Designing an antibody Fv against a Bacillales methyltransferase

A glutamate flanked by leucines on a short helix is the most distinctive residue of this site. The target is a methyltransferase from Bacillales, possibly just one domain of it, and the binder is an antibody Fv. All structures and outcomes here come from computation, and none from experiment.

The target: MARKISLYVDVPAVGQTLNFLVPGSMKVGNIIDLIVKIIHEEFHGIQAKKRGLMLVDTKNKVILNKNFNCLELDIHDGSNLMLM

The starting design: VH: EVQLQESGPSLVKPSQTLSLTCSVTGDPISVDMLSWIRKFPGNKLEYMGYIEDDDSTNYHPSLKSRISITRDTSKNQYYLQLNSVTTEDTATYYCASPGDSVWGAGTTVTVSS VL: DIVLTQSPATLSVTPGDSVSLSCRASQSVSGYLHWYQQKSHESPRLLIKYASNLLSGIPSRFSGSGSGTDFTLSINSVETEDFGMYFCQQRYQYPFTFGGGTKLEIK

In silico complex, binder last:
């Protein structure tokens, strides 16, 4: 069974850092979709588009490739990311 | 501390299947992805493919018809099979931990009659 | 496939010299560029990931820079233990690919 990874995602659009527990094999594109869904559910009145959003690894200063998962990108527990 | 060691035959005849094992010690739980990489004579490196902890795989397109990467979690072992080998498959074969951060010592395989 | 071209193929230096090794990609790899060292009869050793992030335990005389298509590995004051092969790897697009290497050798 794939292990889950704890991610801390800074979301400037809502002014908060959110914590997500995701399978390491989940593609970044699907992680973004999950975050957008949660923003819509938890922060009424804020419009977050699925298209054009990027997940950034702030430590390594790279935009995460949406077609890869965390294992392929070497992203581990406690990674600090930003949705922008 | 993760340690990786490749093992298998050093000589394989053309048209046969090359079968290699990567044994993981030290910290096998941390190996949630394992890749196979080979180095040809002349120092050219080729990323052959990888397997993740959900058994999903991704293979180099030129190898996809003849490569298989599998694992046995009870033994902390990963396997490479390469079918229908030719002399062009002569190389040193490495396994590598997640992010290609730790490599095994490598095993040299010669394909010859 | 993304082709990585490393230059020069061979770099001959005296210990104490500072050097720069080039890796150029055939198309943008963003910051998805890693650097490896391989000494004779050893396995590759990851030095730098994502262009500029030095791995723990790697001497601070190593540094990396670049983005997009042009990347540089710098060694400030080369030591005798640094001689060997250096490879870049892109992990932006599958299949992941390596450069042809630069041999760092004693003058």
């Amino acid at each position: 069974m794939a292990r889950k990874i704890s991610l801390y995602v800074d979301v400037p659009a809502v002014g908060q850092t959110l914590n997500f527990l995701v399978p390491g094999s989940m593609k970044v594109g699907n992680i973004i979709d999950l975050i957008v869904k949660i923003i819509h559910e938890e922060f009424h009145g804020i419009q977050a588009k699925k298209r054009g959003l990027m997940l950034v690894d702030t430590k390594n200063k790279v935009i995460l490739n949406k077609n890869f998962n965390c294992l392929e990108l070497d992203i581990h527990d406690g990674s600090n990311l930003m949705l922008m | 501390e993760v340690q990786l060691q490749e093992s298998g035959p050093s000589l394989v005849k053309p048209s046969q299947t090359l079968s290699l094992t990567c044994s993981v010690t030290g910290d096998p739980i941390s190996v949630d992805m394992l890749s196979w990489i080979r180095k040809f004579p002349g120092n050219k490196l080729e990323y052959m493919g990888y397997i993740e902890d959900d058994d999903s795989t991704n293979y180099h397109p030129s190898l996809k018809s003849r490569i298989s990467i599998t694992r046995d979690t009870s033994k902390n072992q990963y396997y490479l099979q390469l079918n229908s080998v030719t002399t062009e498959d002569t190389a040193t074969y490495y396994c590598a931990s997640p992010g290609d951060s730790v490599w095994g010592a490598g095993t040299t395989v010669t394909v010859s009659s | 496939d993304i082709v990585l071209t490393q230059s020069p193929a061979t770099l001959s230096v005296t210990p104490g010299d500072s050097v720069s090794l080039s890796c150029r990609a055939s198309q943008s790899v963003s910051g998805y560029l890693h650097w490896y060292q391989q000494k004779s009869h050893e396995s590759p050793r990851l030095l730098i990931k994502y262009a500029s992030n030095l791995l723990s335990g790697i001497p601070s005389r190593f540094s990396g820079s670049g983005s997009g298509t042009d990347f540089t590995l710098s060694i400030n004051s080369v030591e005798t233990e640094d001689f060997g092969m250096y490879f870049c790897q892109q992990r932006y697009q599958y299949p992941f690919t390596f450069g042809g290497g630069t041999k760092l050798e004693i003058k």

Numbering runs sequentially along each chain, not by an antibody scheme. HC and LC mark the binder's heavy and light chains, and unmarked residues, such as that glutamate, E72, are the target's. Each variant is compared with the baseline, the best design so far.

Problem: Give a verdict on D to Y at HC position 32: tighter, looser or the same binding?

Solution: Much looser, by prediction. Like the aspartate, this CDR-H1 tyrosine lies against L71, and it adds a hydrogen bond to D74. But HC M33 and HC E52 lose contact with L71, which suggests that the ring crowds its neighbours off the helix. The baseline stays.

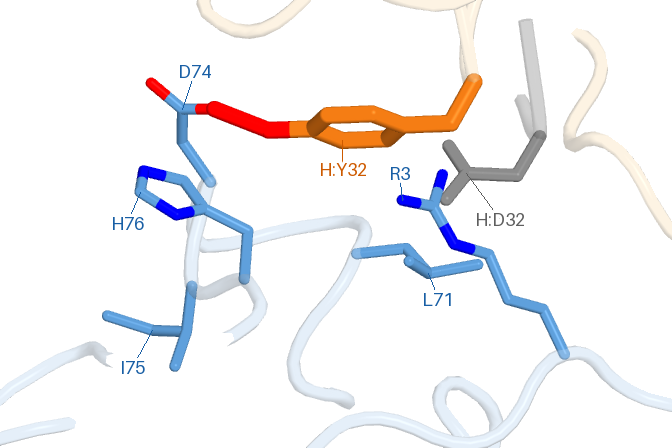
D to Y at HC position 32 near R3, L71 and D74, with the old side chain gray, the new one orange and target residues blue. Only one of the repeated predictions is pictured each time, with dashes for its possible hydrogen bonds; the text follows the consensus of the predictions, so the two can differ.

Problem: Does Y to L at LC position 94 hurt binding?

Solution: No, it is predicted to help. The tyrosine in CDR-L3 only grazes F68, whereas leucine settles against it. A branched hydrocarbon probably fits this aromatic loop residue better. The variant becomes the baseline.

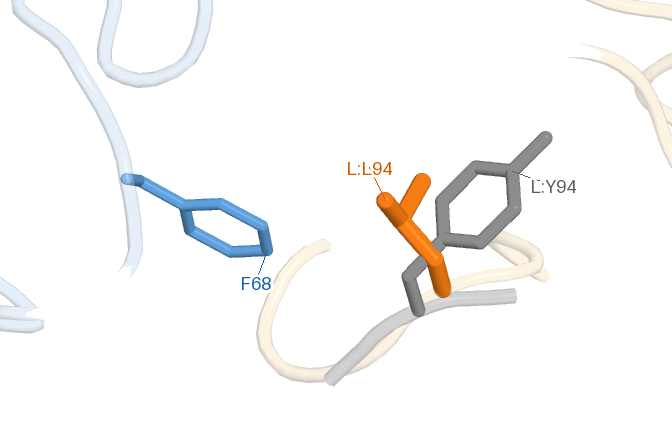
Y to L at LC position 94, beside F68.

Problem: With E to D at HC position 52, P to M at HC 98, Y to T at LC 32 and N to S at LC 53, is the Fv a weaker or stronger partner?

Solution: Far weaker, the model suggests, and it cannot place the Fv reliably. In the baseline, HC E52 hydrogen-bonds to N69, HC P98 skims D74 and H76, LC Y32 grips the stretch from V62 to N65, and LC N53 holds N60. Shortening several contact residues may remove too much, but no single swap can be blamed. None is kept.

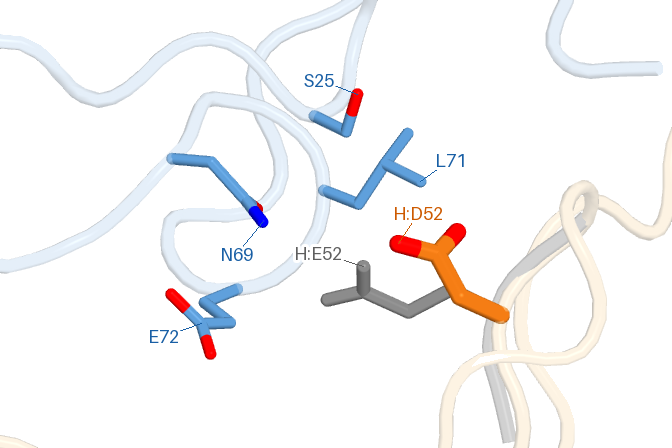
E to D at HC position 52, laid onto the baseline's pose, near N69, L71 and E72.

Problem: How do Q to S at LC position 93 and F to W at LC 96 change binding?

Solution: They boost predicted binding. The glutamine brushes F68, and the serine makes no lasting contact. Tryptophan keeps the phenylalanine's contact with F68 and extends to E72, although LC R91 loses its hydrogen bond to the E72 backbone. The broader ring is a plausible cause, but the swaps are not tested apart. Both enter the baseline.

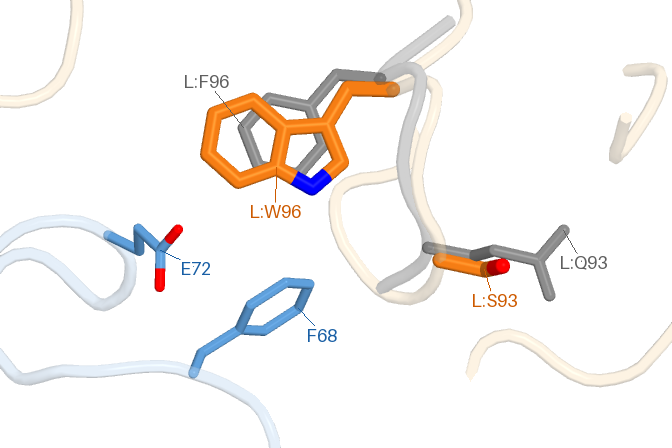
F to W at LC position 96 and Q to S at LC 93, with F68 and E72.

Problem: Rate D to E at HC position 32, with L to S at LC 94, as positive, negative or null for affinity.

Solution: Negative, the model predicts. Glutamate stays on L71 and reaches R3 for a salt bridge, while the small, polar serine all but lets go of F68. Lost nonpolar packing may outweigh the new charge pair. The baseline stands.

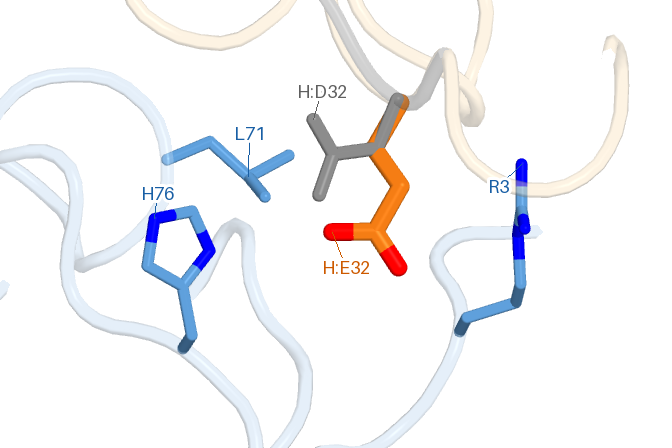
D to E at HC position 32, with R3, L71 and H76.

Problem: On the present baseline, will D to Y at HC position 32 let the Fv engage the target more strongly?

Solution: No, less strongly, by prediction. Tyrosine keeps L71, leans on H76 and hydrogen-bonds to D74 and H76. Yet HC M33 again leaves L71, and HC D53 comes away from A2. The ring seems to gain its contacts at its neighbours' expense, and it is dropped.

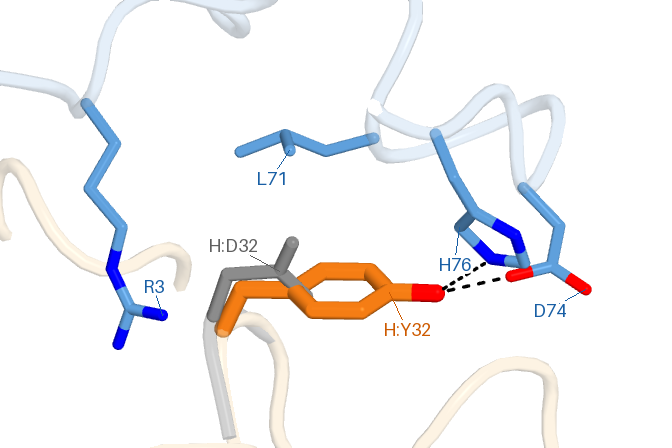
D to Y at HC position 32, among R3, L71, D74 and H76.

Problem: Tighter, looser or the same, after D to H at HC position 53, D to E at HC 54, and Y to F at LC 32 and LC 92?

Solution: Much looser in the model. Histidine shifts from A2 to R3, and glutamate trades a hydrogen bond to S25 for one to the A2 backbone. LC F32, lacking a hydroxyl, no longer bonds to the backbone of I63 and N65, while LC F92 keeps its own backbone bond to N65. HC D32 gains a salt bridge to R3 and LC R91 regains E72, apparently without making up the losses. The set is discarded.

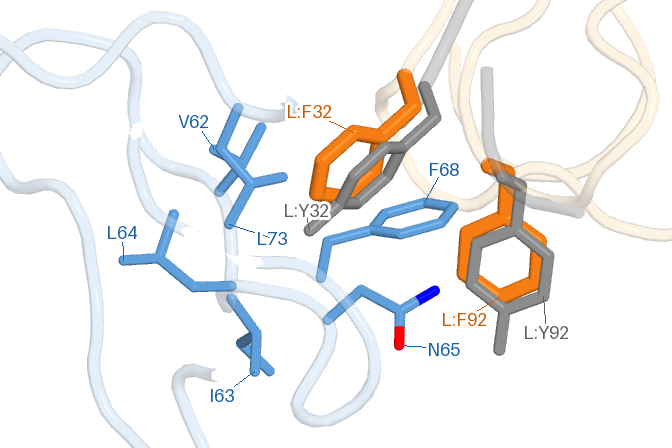
Y to F at LC positions 32 and 92, near V62, I63, N65, F68 and L73.

Problem: Does D to E at HC position 32, alone, hurt binding?

Solution: No, predicted binding is essentially unchanged. The longer acid keeps L71 and again pairs with R3, perhaps too close to solvent for the salt bridge to count. This points to serine at LC 94 as the cause of the earlier paired loss. The baseline keeps its aspartate.

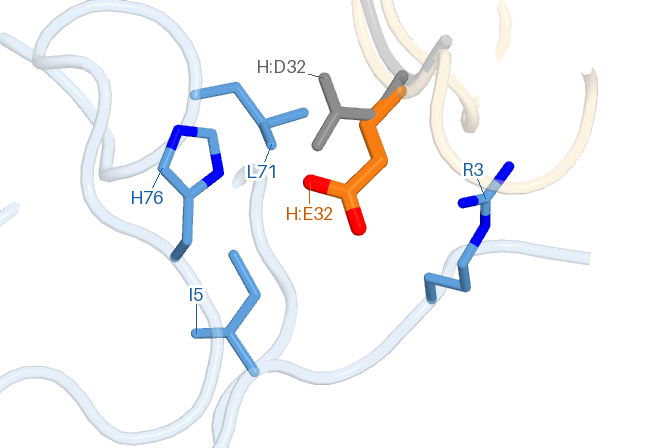
D to E at HC position 32, with R3, I5, L71 and H76.

Problem: Is the Fv a weaker or stronger partner with I to K at HC position 29, D to W at HC 53, D to T at HC 54 and Y to H at LC 50?

Solution: It is predicted to be far weaker. The backbone hydrogen bond from HC 29 to R3 disappears. Tryptophan spreads from A2 over M1 and R3, but threonine loses the bond to S25. Histidine still meets N60 and V62, without the tyrosine's bond to the L73 backbone, and LC Y32 slips from N65 toward I63. The lost polar contacts may together explain the drop. Nothing carries forward.

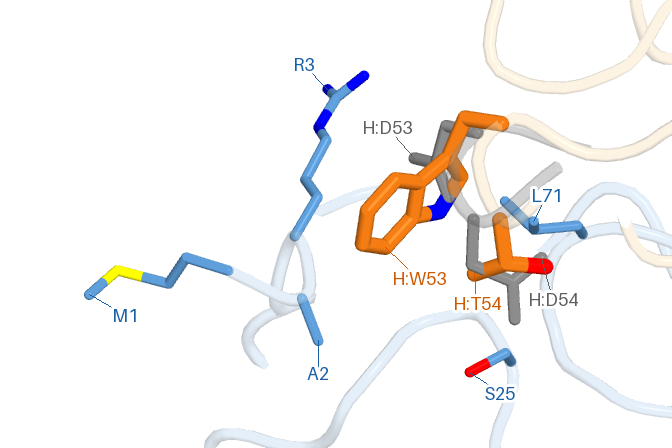
D to W at HC position 53 and D to T at HC 54, with M1, A2, R3 and S25.

Problem: What happens to binding with V to F at HC position 31, Y to R at HC 50, N to T at LC 53 and Y to F at LC 92?

Solution: Predicted binding erodes sharply. Phenylalanine at HC 31 rests on R3, which valine hardly reaches, and arginine replaces the tyrosine's hydrogen bond to E72 with a salt bridge. Threonine bonds to N60 itself instead of its backbone, LC F92 still holds N65, and LC Y32 leaves V62. These contacts do not readily explain so large a loss. The baseline remains.

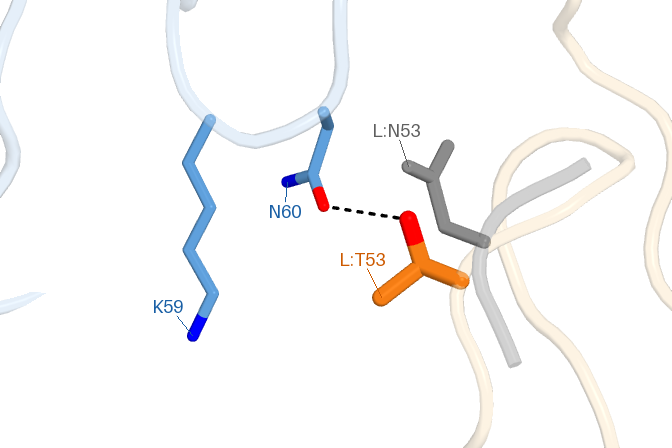
N to T at LC position 53, beside K59 and N60.

Problem: Is Y to G at HC position 50 positive, negative or null for affinity?

Solution: Strongly negative, by prediction, with no trustworthy placement of the Fv. This CDR-H2 tyrosine both lies against E72 and hydrogen-bonds to it. Glycine can do neither with a side chain, and may also loosen the local fold. The tyrosine looks like an anchor, and it stays.

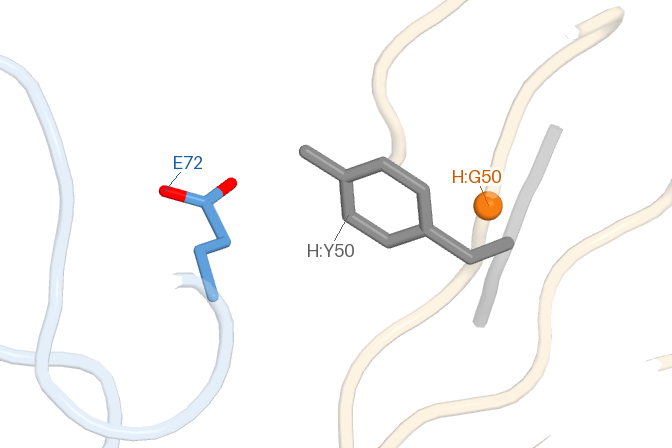
Y to G at HC position 50, facing E72.

Problem: Will D to N at HC position 32, K to N at LC 49, Y to F at LC 50 and N to A at LC 53 let the Fv engage more strongly?

Solution: No, much less strongly in the model, which finds no dependable binding arrangement. HC D32 normally touches L71. The LC swaps remove the charge that pairs with D74, the hydroxyl that can bond to the L73 backbone, and the amide facing N60. Stripping this polar patch is a likely cause, though the shares are unknown. All are set aside.

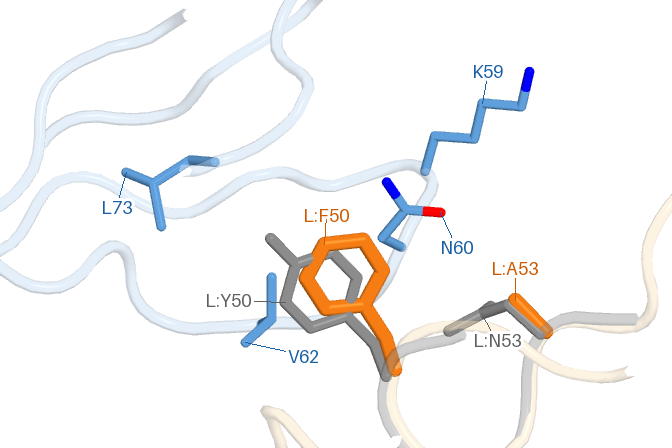
Y to F at LC position 50 and N to A at LC 53, laid onto the baseline's pose, near N60, V62 and L73.

Problem: What is the verdict on D to N at HC position 32 with G to N at HC 99: tighter, looser or the same?

Solution: About the same, as modelled. HC N32 keeps L71. In CDR-H3, where glycine scarcely meets D74, asparagine rests against it and hydrogen-bonds to D74 and the L71 backbone. Those bonds may only repay the cost of displacing water. The baseline is unchanged.

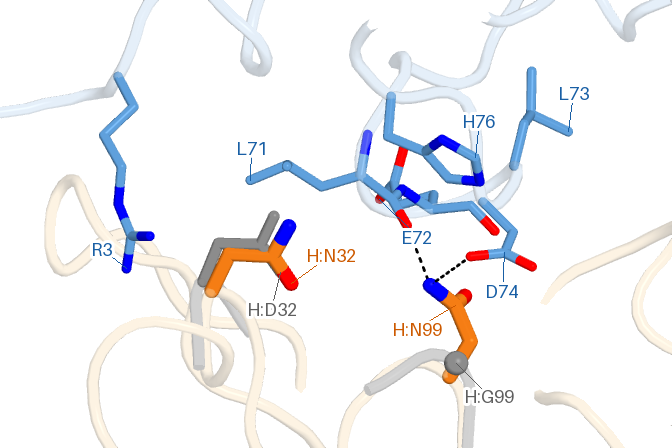
G to N at HC position 99 and D to N at HC 32, near L71, E72 and D74.

Problem: Does Y to F at LC position 92, by itself, hurt binding?

Solution: No, the prediction hardly moves. This residue bonds to N65 through its own backbone, so the hydroxyl appears dispensable. The earlier losses involving this swap probably arise from its companions. With nothing gained, the tyrosine stays.

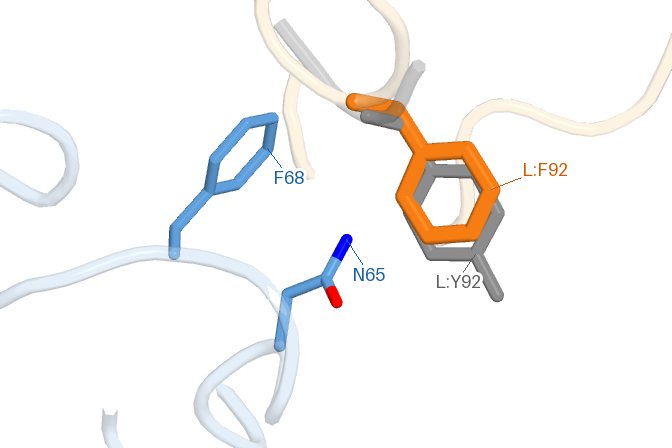
Y to F at LC position 92, with N65 and F68.

Problem: Do D to L at HC position 32 and E to L at HC 52 make a weaker or stronger partner?

Solution: Neither, according to the model. Both leucines lie against L71, as the acids do, and HC L32 also touches R3. At HC 52 the hydrogen bond to N69 goes, but so does a negative charge close to E72, and these effects may cancel. The pair is not adopted.

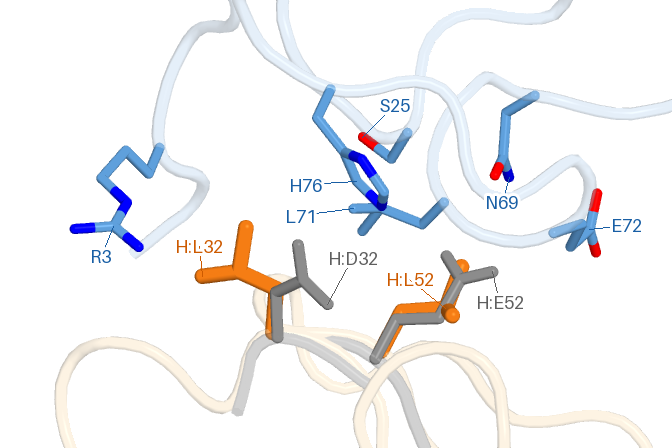
E to L at HC position 52 and D to L at HC 32, around R3, N69, L71 and E72.

Problem: How do D to T at HC position 32 and G to E at HC 99 change binding?

Solution: They erode predicted binding severely. Threonine keeps L71 and adds R3, while HC D53 loses A2. Glutamate only skirts D74 and H76. Since asparagine is tolerated there, an acid near D74 is a reasonable suspect, but threonine is not cleared. Neither is kept.

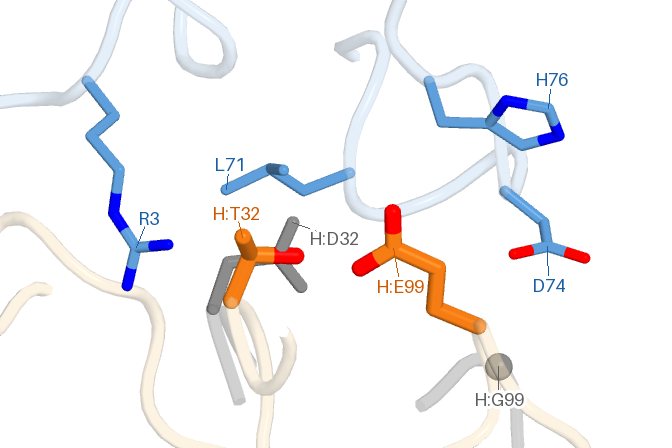
D to T at HC position 32 and G to E at HC 99, with R3, L71, D74 and H76.

Problem: Rate I to S at HC position 29, E to L at HC 52, A to T at LC 51 and N to T at LC 53 as positive, negative or null for affinity.

Solution: Positive, the model predicts. Serine preserves the backbone bond to R3. Leucine stays on L71, giving up N69 and removing the like charge beside E72. LC 51 has no stable contact before or after, LC T53 bonds to N60 instead of its backbone, and HC D54 leaves A2. Relieved repulsion may help, but the same leucine brings no gain in its earlier pairing, so credit belongs to the set. This becomes the baseline.

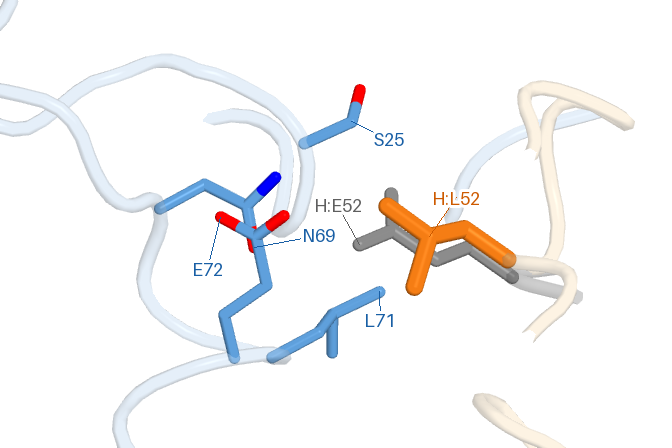
E to L at HC position 52, near N69, L71 and E72.

Problem: Will Y to F at LC position 32 let the Fv engage the target more strongly?

Solution: No, less strongly, by prediction. The CDR-L1 ring still lies on V62 and L73 and now touches I63, but it loses N65 and the hydrogen bonds to the I63 and N65 backbone. This lone swap suggests that the hydroxyl matters here, unlike at LC 92. The tyrosine is retained.

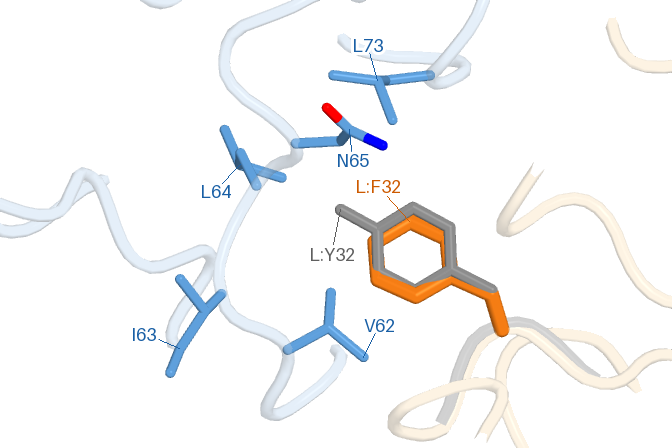
Y to F at LC position 32, with V62, I63, N65 and L73.

The best design overall is that baseline, with HC S29 and L52 and LC T51, T53, S93, L94 and W96. It is predicted to bind far better than the start, with a confidently modelled interface.

The final design: VH: EVQLQESGPSLVKPSQTLSLTCSVTGDPSSVDMLSWIRKFPGNKLEYMGYILDDDSTNYHPSLKSRISITRDTSKNQYYLQLNSVTTEDTATYYCASPGDSVWGAGTTVTVSS VL: DIVLTQSPATLSVTPGDSVSLSCRASQSVSGYLHWYQQKSHESPRLLIKYTSTLLSGIPSRFSGSGSGTDFTLSINSVETEDFGMYFCQQRYSLPWTFGGGTKLEIK

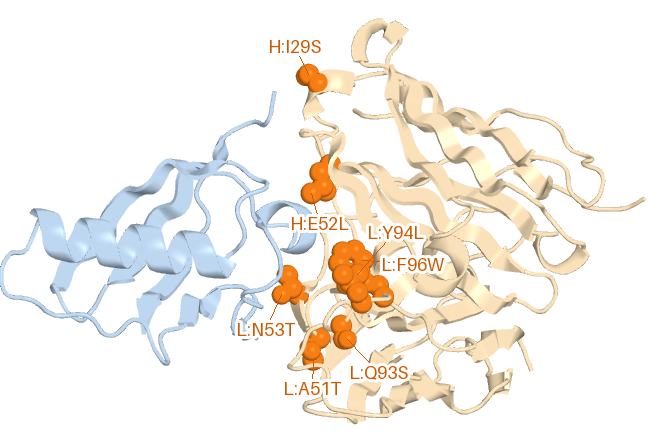
The whole final complex, with the target pale blue, the binder pale orange and side chains that differ from the start as orange spheres.

What does this target want? The predictions favor tyrosine at HC 50 against E72, and tyrosine at LC 32, whose ring covers V62 and L73 while its hydroxyl reaches the target's backbone. Around F68 they favor nonpolar side chains: leucine at LC 94 and, tested only alongside LC S93, tryptophan at LC 96. L71 is covered by HC D32, M33 and L52. The best design also keeps LC K49 paired with D74, LC Y50 bonded to L73, LC T53 to N60, and HC D53 and D54 to R3 and S25, though these are varied only in groups.

The predictions argue against tyrosine at HC 32, glycine at HC 50, phenylalanine at LC 32 and serine at LC 94, and less certainly against an acid at HC 99. An added salt bridge or hydrogen bond is not enough for a predicted gain, especially when it disturbs contacts already in place.